Side-chain replacements in a nanobody designed against a LuxR family regulator

The starting design was a nanobody (VHH) modelled against a two-component transcriptional regulator of the LuxR family from Bacteroidota, with all three CDR loops resting on a largely hydrophobic surface. Structures were predicted, and each verdict on binding came from a computed assessment of the interface, not from measurement.

Target sequence: MKRIIIADDHSFIRLGIIQILKDEYPTVEITEVGDGESLIKTVIQQDFDLVITDLEMPGRSGLDALVQIKLIKPSLPVLVLSIYTEELYAVRVLKAGASG

Starting nanobody: QVQLVETGGGLVQAGGSLRLSCAASGNVSHIVAMGWYRQAPGKQRELVAAILPNGLTKYADSVQGRFTISRDNAKNAVYLQMNSLTPEDTAVYFCNAYQLLLGAPIPLVEYWGQGTQVTVSS

Computed backbone of the complex, before any changes:
């Protein structure tokens, strides 16, 4: 795991996620983008090992960005951030071939 | 799974102080944020304070300068020091945590404590 792109508009929890990823993968390069259009543009221009995206972003939605990324790089894993309660786990996995 | 246990609530006079504690237990790996929310009667639950593992904090405007959140990473615990309390601070205070599950189908899980009552009398 060398290169991760994270798309989320300005969230306190995102900063915590980034810190955990850097602790777990000390040599990881993390690219942050704030909207779906920037996510798509950056994924076209660079190679990543993982996309982490929120569905609620300004401009182009995270769902629309996910569809475009799958058309461009169908093998690129995409992890959708979704908050679940401890009583019920519901997974919204929107990509094929996700490594678990 | 993570269990959160709050302590330190109670009755206090206006102008007084309380310290809340929340301990996380169970599978506590990769907790990406912990914090406190509160819910007064007839109101929605609102953020009070949150803290990241690196110590970065966030506060609601209504408590800025009066409340201080802190943490002990070794104990997976967070604390809320509440000073200069007013009757408007009366609420049930809930501890909350977010856990990142790398490689799992559920990547971000939210946990809540049972809540602790804080009552500020005039």
């Amino acid at each position: 795991m060398k290169r991760i792109i994270i798309a989320d508009d300005h969230s306190f929890i995102r900063l915590g996620i980034i810190q955990i990823l850097k602790d777990e993968y000390p040599t990881v390069e993390i690219t942050e983008v704030g909207d779906g259009e920037s996510l798509i543009k950056t994924v076209i221009q660079q190679d990543f090992d993982l996309v982490i995206t929120d569905l609620e972003m300004p401009g182009r939605s995270g769902l629309d960005a996910l569809v475009q990324i799958k058309l461009i790089k169908p093998s690129l894993p995409v992890l959708v951030l979704s908050i679940y309660t401890e009583e019920l786990y519901a997974v919204r996995v929107l990509k094929a071939g996700a490594s678990g | 799974q993570v269990q959160l246990v709050e302590t330190g609530g109670g009755l206090v006079q206006a102008g007084g102080s309380l310290r809340l504690s929340c301990a996380a237990s169970g599978n506590v790996s990769h907790i990406v944020a912990m914090g406190w929310y509160r819910q007064a009667p007839g109101k929605q639950r609102e953020l009070v304070a949150a803290i990241l593992p690196n110590g970065l904090t966030k506060y609601a405007d209504s408590v800025q300068g009066r409340f201080t959140i802190s943490r002990d990473n070794a104990k997976n615990a967070v604390y809320l020091q509440m000073n200069s309390l007013t009757p408007e601070d009366t609420a049930v205070y809930f501890c909350n945590a977010y856990q990142l599950l790398l490689g799992a189908p559920i990547p971000l899980v939210e946990y809540w404590g049972q809540g602790t009552q804080v009552t500020v009398s005039s």

Residues are numbered sequentially along each chain, not by an antibody scheme. CDR1 and CDR2 covered a target helix: binder Ala50, Leu52, Leu56 and Lys58 surrounded target Phe12, binder Val32 lay over target Gly16, and binder His30 hydrogen-bonded to target Glu24. CDR3 reached from this helix to target Tyr84, whose backbone paired with those of binder Leu108 and Glu110. Each step was compared with the baseline, meaning the best design up to that point.

1. V32F/T57L made the nanobody much less likely to bind, by the model. Val32 in CDR1 had rested against target Gly16, Ile17 and Ile20, whereas Thr57 in CDR2 only grazed target Phe12. The variant could not be placed reliably. A phenyl ring may have been too large to fit against the helix, although the two replacements were not separated.

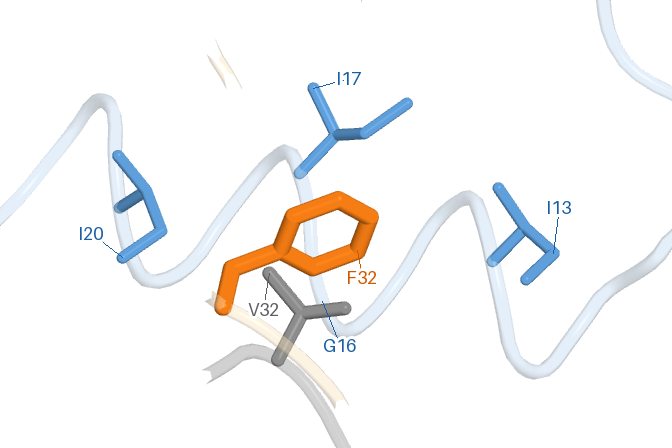
V32F beside target Ile13, Gly16, Ile17 and Ile20, with the old side chain in gray, the new one in orange and target residues in blue. These views use one predicted model apiece and draw its polar contacts as dashes; the text follows the consensus of the predictions, so the two can differ.

2. With V32R alone, predicted binding was also much less likely. The close fit of valine over target Gly16 gave way to an uncertain pose. Arginine is long and charged, and probably suited neither the space nor the flanking target isoleucines.

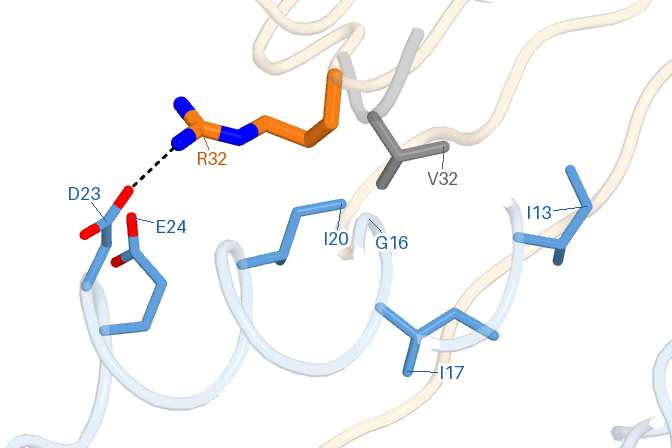
V32R with target Ile13, Gly16, Ile17, Ile20, Asp23 and Glu24.

3. N54D left the modelled likelihood of binding about the same. Asn54 in CDR2 had leaned on target Gln19, and aspartate kept that contact while adding hydrogen bonds to it. Such bonds compete with water, which may explain the lack of benefit. The starting design remained the baseline.

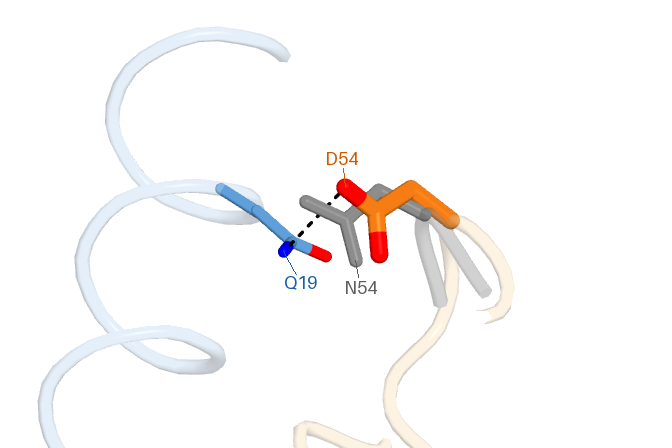
N54D next to target Gln19.

4. P107L was more likely to bind, by the model, and became the baseline. This CDR3 proline had brushed target Leu79 and Tyr84, and leucine was similarly peripheral, near target Leu79 and Ser99. Binder Val109 and Tyr111 lost their respective contacts with target Tyr89 and Glu86. The contacts did not explain the gain.

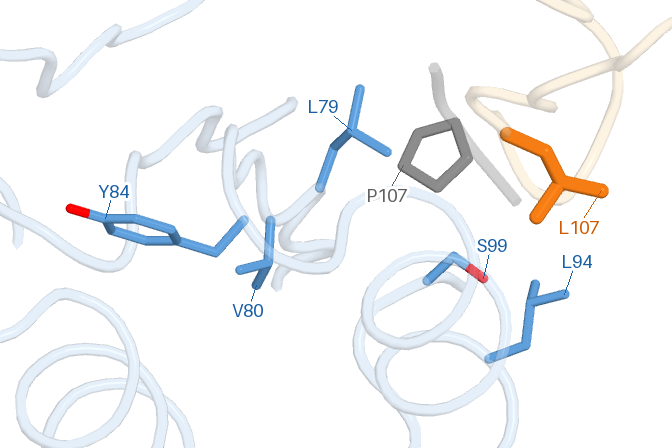
P107L among target Leu79, Val80, Tyr84, Leu94 and Ser99.

5. The model judged A33Q/I106P more likely to bind, and both replacements were carried forward. In CDR1, Ala33 had scarcely reached target Ile13, whereas the longer glutamine lay against both Phe12 and Ile13. In CDR3, Pro106 kept the isoleucine's contact with target Leu50 and added Pro77 and Leu79. Binder Val32 also gained target Ile13, although binder Leu100 left target Ile20. Fuller packing in either loop could have been responsible.

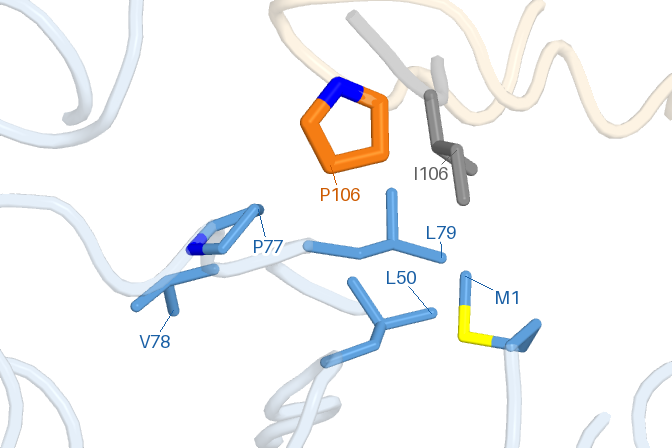
I106P with target Leu50, Pro77, Val78 and Leu79.

6. L108R gave a design predicted to be less likely to bind. In the baseline, Leu108 of CDR3 sat against target Ile13 and Ile17. Arginine instead ran along target Leu81, Ser82 and Ile83, hydrogen-bonding to the backbone of the first two. These polar bonds apparently did not repay the loss of leucine's hydrophobic packing.

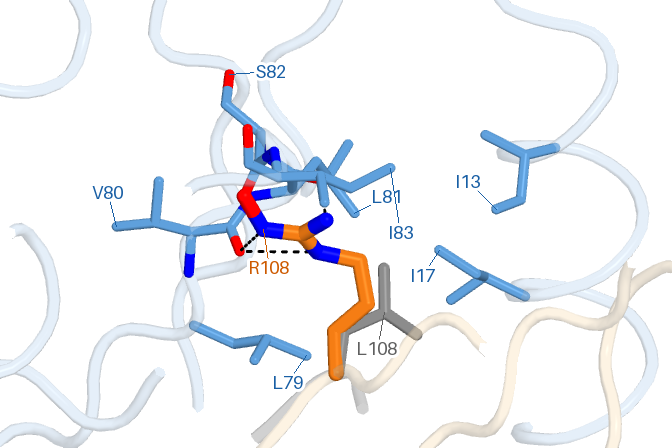
L108R near target Ile13, Ile17 and Leu79 through Ile83.

7. After E110Q, the nanobody was about as likely to bind as before, by the model, and the baseline stood. Glu110 in CDR3 had only skimmed target Ile83 and Tyr84. Glutamine settled against Ile83 and formed main-chain hydrogen bonds with target Tyr84 and Glu86. Binder Leu108 lost target Ile17, perhaps offsetting these additions.

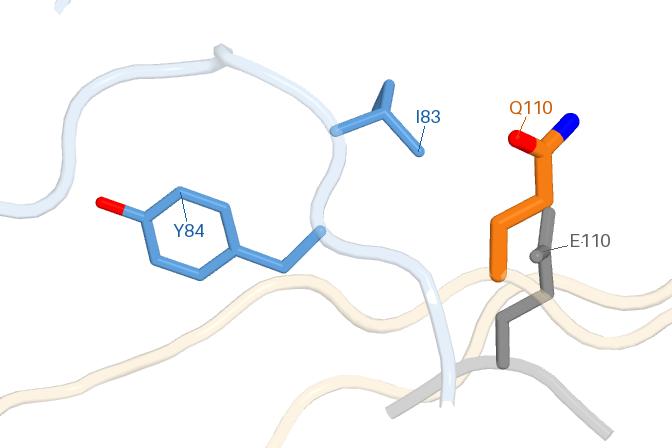
E110Q beside target Ile83 and Tyr84.

8. Q33F/L108N lowered the predicted likelihood of binding. Phe33 kept target Ile13 but exchanged Phe12 for Ile83. Asn108 gave up target Ile13 and Ile17 for contact with Leu79 and a hydrogen bond to the Val80 backbone, and the pose shifted. As in step 6, a polar residue at binder position 108 may have been costly, but the phenylalanine could also have contributed.

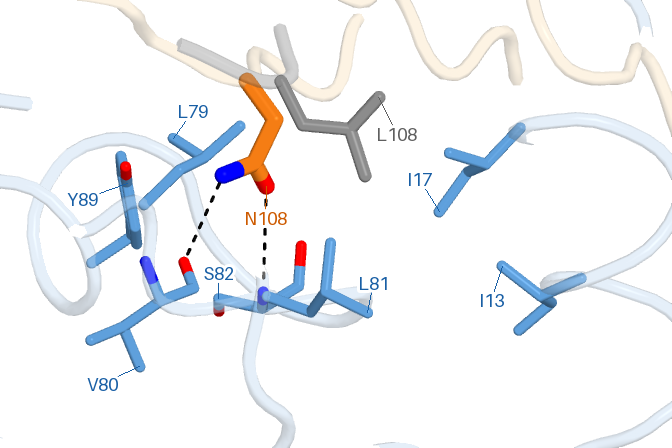
L108N with target Ile13, Ile17, Leu79, Val80 and Tyr89.

9. Y98I/P105K/L107E, all in CDR3, was more likely to bind in the model and became the baseline. In a shifted pose, Ile98 retained the tyrosine's contact with target Ile13 and added Tyr84. Binder position 105 had no consistent contact before or after. Leu107 had by now rested on target Tyr89, whereas Glu107 only grazed target Leu79. Binder Leu108 left target Ile13 but gained Leu79 and Tyr84, including a backbone hydrogen bond to the latter. Closer engagement of Tyr84 was a plausible cause, though no single replacement could be credited.

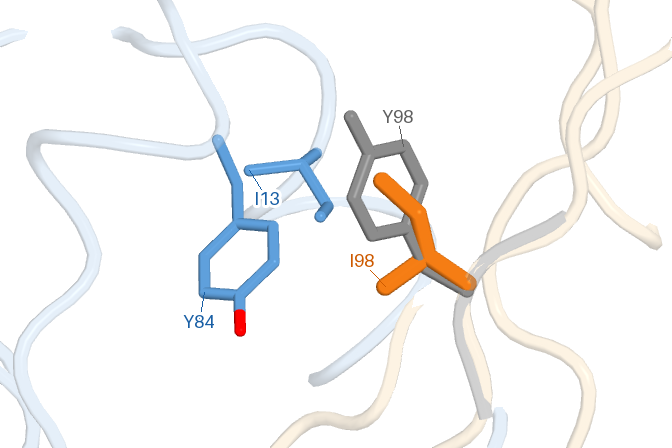
Y98I with target Ile13 and Tyr84, the old binder superimposed on the new pose.

10. P53I made no clear difference to predicted binding and was not kept. Pro53 in CDR2 had contacted target Ile20, and isoleucine reached Gly16 as well. The pose moved, with gains elsewhere but also losses, including the contact of binder Ile98 with target Tyr84. The changes seemed to cancel.

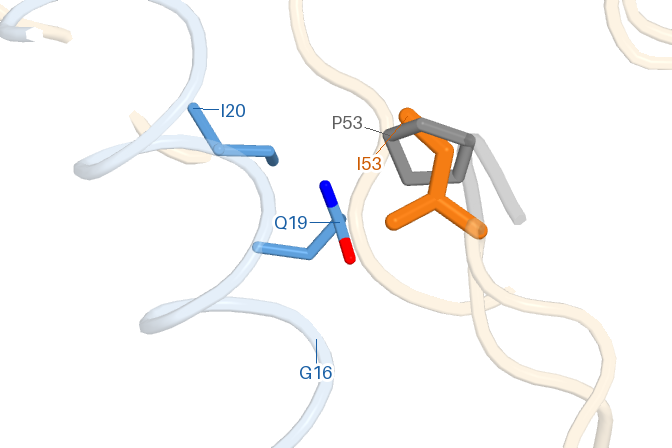
P53I near target Gly16, Gln19 and Ile20.

11. M34V was neither more nor less likely to bind, by the model. Neither side chain at this CDR1 position engaged the target consistently, which fitted the neutral result. Binder Pro53 gained target Gly16, while binder Gln33 lost target Phe12. Methionine was retained.

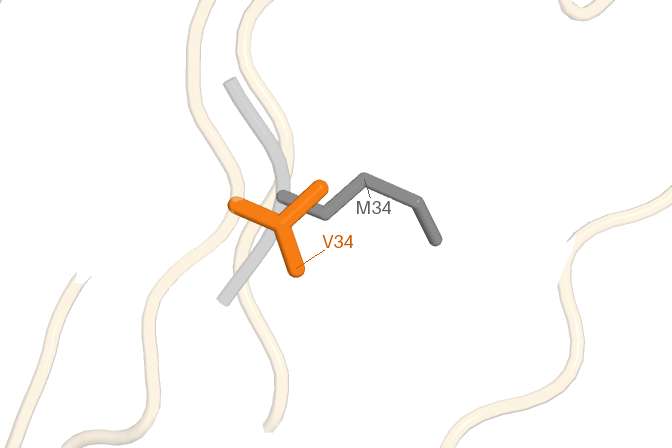
M34V, with no target residue near enough to be drawn.

12. For A50S/L100M, the computed likelihood of binding was essentially unchanged, as was the baseline. Ser50 in CDR2 met target Phe12 as alanine had. In CDR3, Leu100 had contacted target Leu21, and the more flexible methionine also reached Ile17, Ile20 and Leu79. However, target Tyr84 lost its contact with binder Ile98 and its hydrogen bond with binder Leu108, possibly balancing the wider packing.

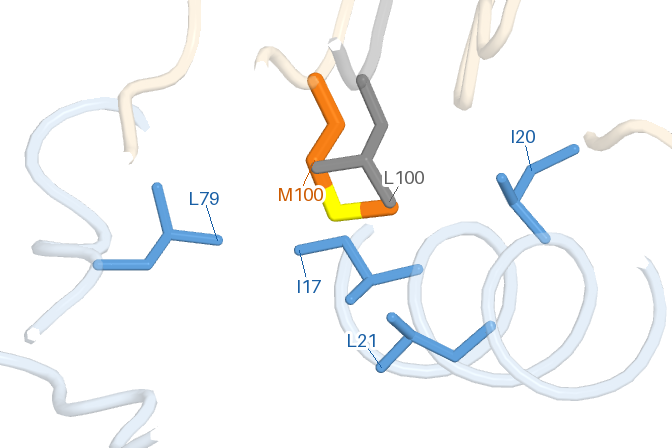
L100M among target Ile17, Ile20, Leu21 and Leu79.

13. K58E/E107G was less likely to bind, according to the model. Glu58 in CDR2 still lay against target Phe12, and Gly107 remained marginal near target Leu79. The pose shifted, and binder Ile98, Leu100 and Leu102 lost target Tyr84, Leu21 and Glu24, respectively. Either the charge reversal or a glycine-loosened CDR3 might have been the cause.

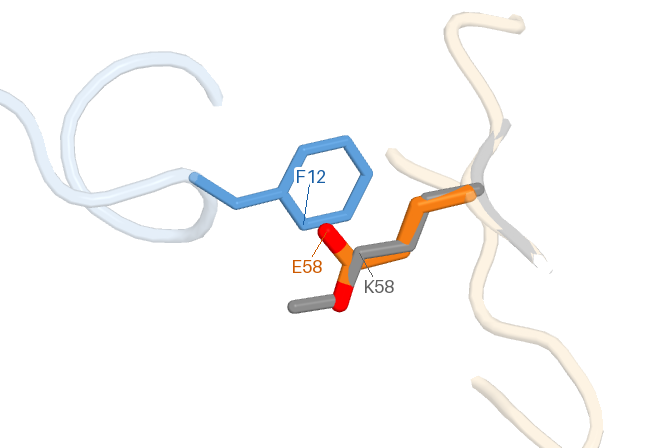
K58E beside target Phe12, the old binder superimposed on the new pose.

14. L52F/L102I made binding far less likely in the model. Leu52 in CDR2 had fitted against target Phe12, Leu15 and Gly16, and Leu102 in CDR3 against target Glu24 and Tyr25. No dependable pose emerged for the variant. An aromatic ring may have crowded the helix, or the β-branched isoleucine may have disturbed CDR3.

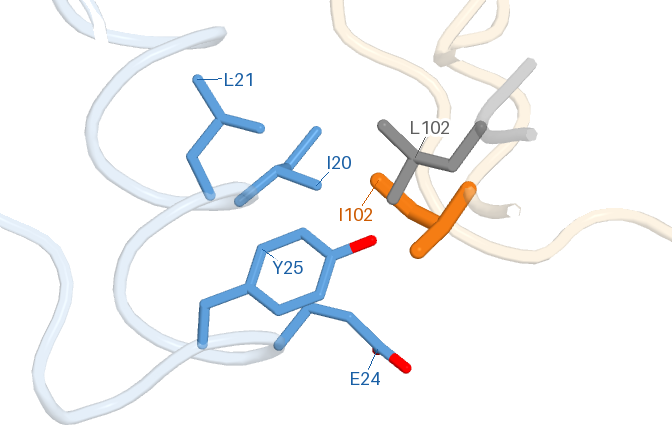
L102I with target Ile20, Leu21, Glu24 and Tyr25.

15. The model found L100N/L102I much less likely to bind. The two leucines had covered target Leu21, Glu24 and Tyr25, at and just beyond the end of the helix, and without them the placement was uncertain. Asparagine would be a poor partner for target Leu21. However, L102I was shared with step 14 and could have contributed to both declines.

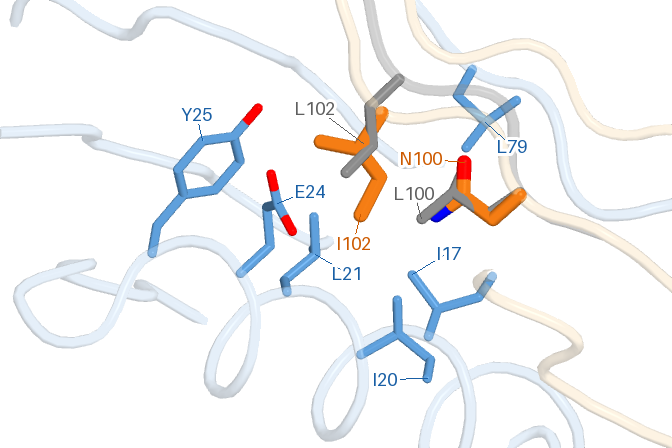
L100N/L102I laid onto the earlier design's pose, with target Ile17, Ile20, Leu21, Glu24, Tyr25 and Leu79.

16. With Q33W/L52W/N54Y, the predicted likelihood of binding fell sharply. Binder Gln33 and Leu52 had both adjoined target Phe12, while Asn54 lay at the fringe near target Gln19. The variant had no trustworthy pose. Three large aromatic side chains probably overfilled this side of the interface, though their individual effects were unresolved.

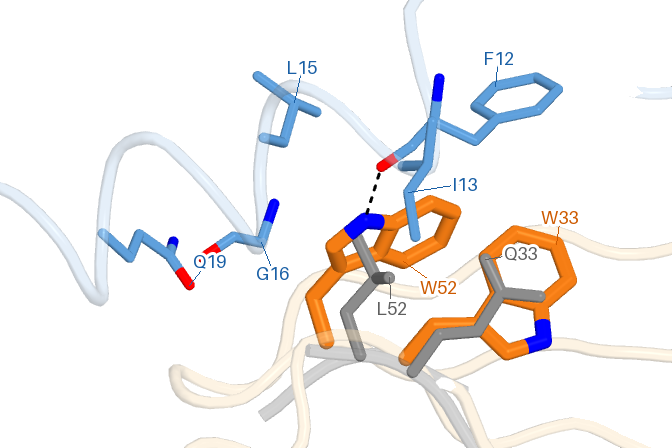
Q33W/L52W near target Phe12, Ile13, Leu15, Gly16 and Gln19.

17. L52Y by itself was much less likely to bind, by the model. Tyrosine contacted target Phe12 and Ile13 but abandoned leucine's place over Leu15 and Gly16. As the pose shifted, binder Gln33 and Ala50 both lost target Phe12. This single replacement suggested that the site could not accommodate an aromatic ring, consistent with steps 14 and 16.

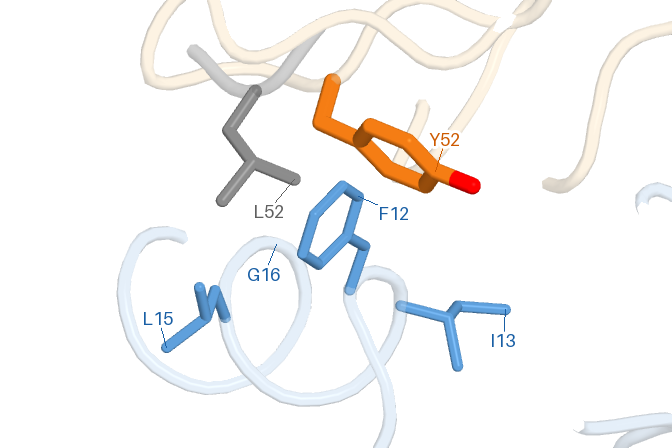
L52Y with target Phe12, Ile13, Leu15 and Gly16.

18. V32N left the nanobody less likely to bind in the model. Valine had nestled among target Ile13, Gly16, Ile17 and Ile20. In an altered pose, asparagine kept Gly16 and Ile20 and hydrogen-bonded to the Ile13 backbone, but lost Ile17. Because the two side chains are similar in size, this result and steps 1 and 2 suggested a need for a residue both compact and nonpolar.

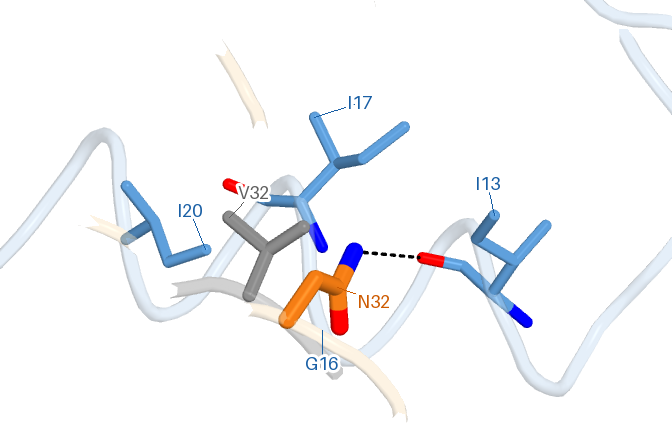
V32N among target Ile13, Gly16, Ile17 and Ile20.

The best design was the baseline established in step 9, which differed from the start by A33Q/Y98I/P105K/I106P/P107E. By the model, it was much more likely to bind than the starting nanobody, although its interface was predicted with only moderate confidence.

Final nanobody: QVQLVETGGGLVQAGGSLRLSCAASGNVSHIVQMGWYRQAPGKQRELVAAILPNGLTKYADSVQGRFTISRDNAKNAVYLQMNSLTPEDTAVYFCNAIQLLLGAKPELVEYWGQGTQVTVSS

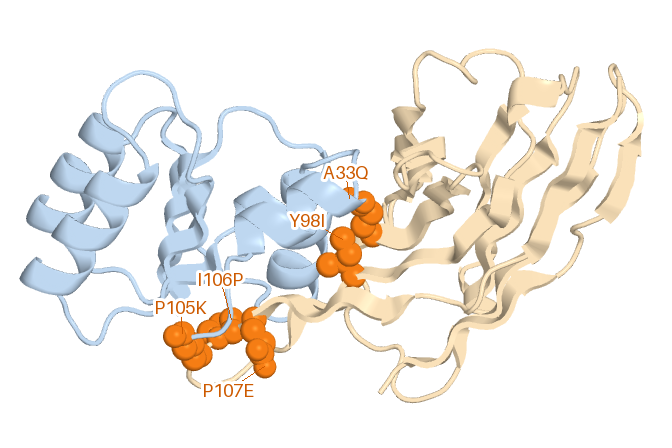
The whole final complex, with the target in pale blue, the binder in pale orange and side chains that differ from the start as orange spheres.

Overall, the predictions favored closely fitted, mostly aliphatic side chains along the target helix from Phe12 to Glu24. Target Gly16 has no side chain and allows a close approach, and the preferred partners there were a compact hydrophobe at binder position 32 and leucine at 52. Binder Gln33, Leu56, Lys58 and a small residue at 50 completed the surroundings of target Phe12. Farther along, binder His30 and Pro53 met target Ile20, while binder Leu100 and Leu102 covered target Leu21, Glu24 and Tyr25. Methionine appeared tolerable at binder position 100.

On the adjoining surface, the favored design placed binder Ile98 and Leu108 against target Tyr84, supported by binder Glu110, with binder Pro106 on target Leu50. The nanobody framework also took part, with Arg45 and Trp112 against target Tyr89 and Leu47 paired with the backbone of target Glu87.

The predictions disfavored aromatic residues at binder position 52, bulky or polar residues at 32, and polar or charged residues at 108. Asparagine at 100 and isoleucine at 102 were suspect, but appeared only in combinations. Added hydrogen bonds brought no predicted advantage at 54 or 110, and at 32 and 108 the predictions favored keeping hydrophobic packing over trading it for such bonds.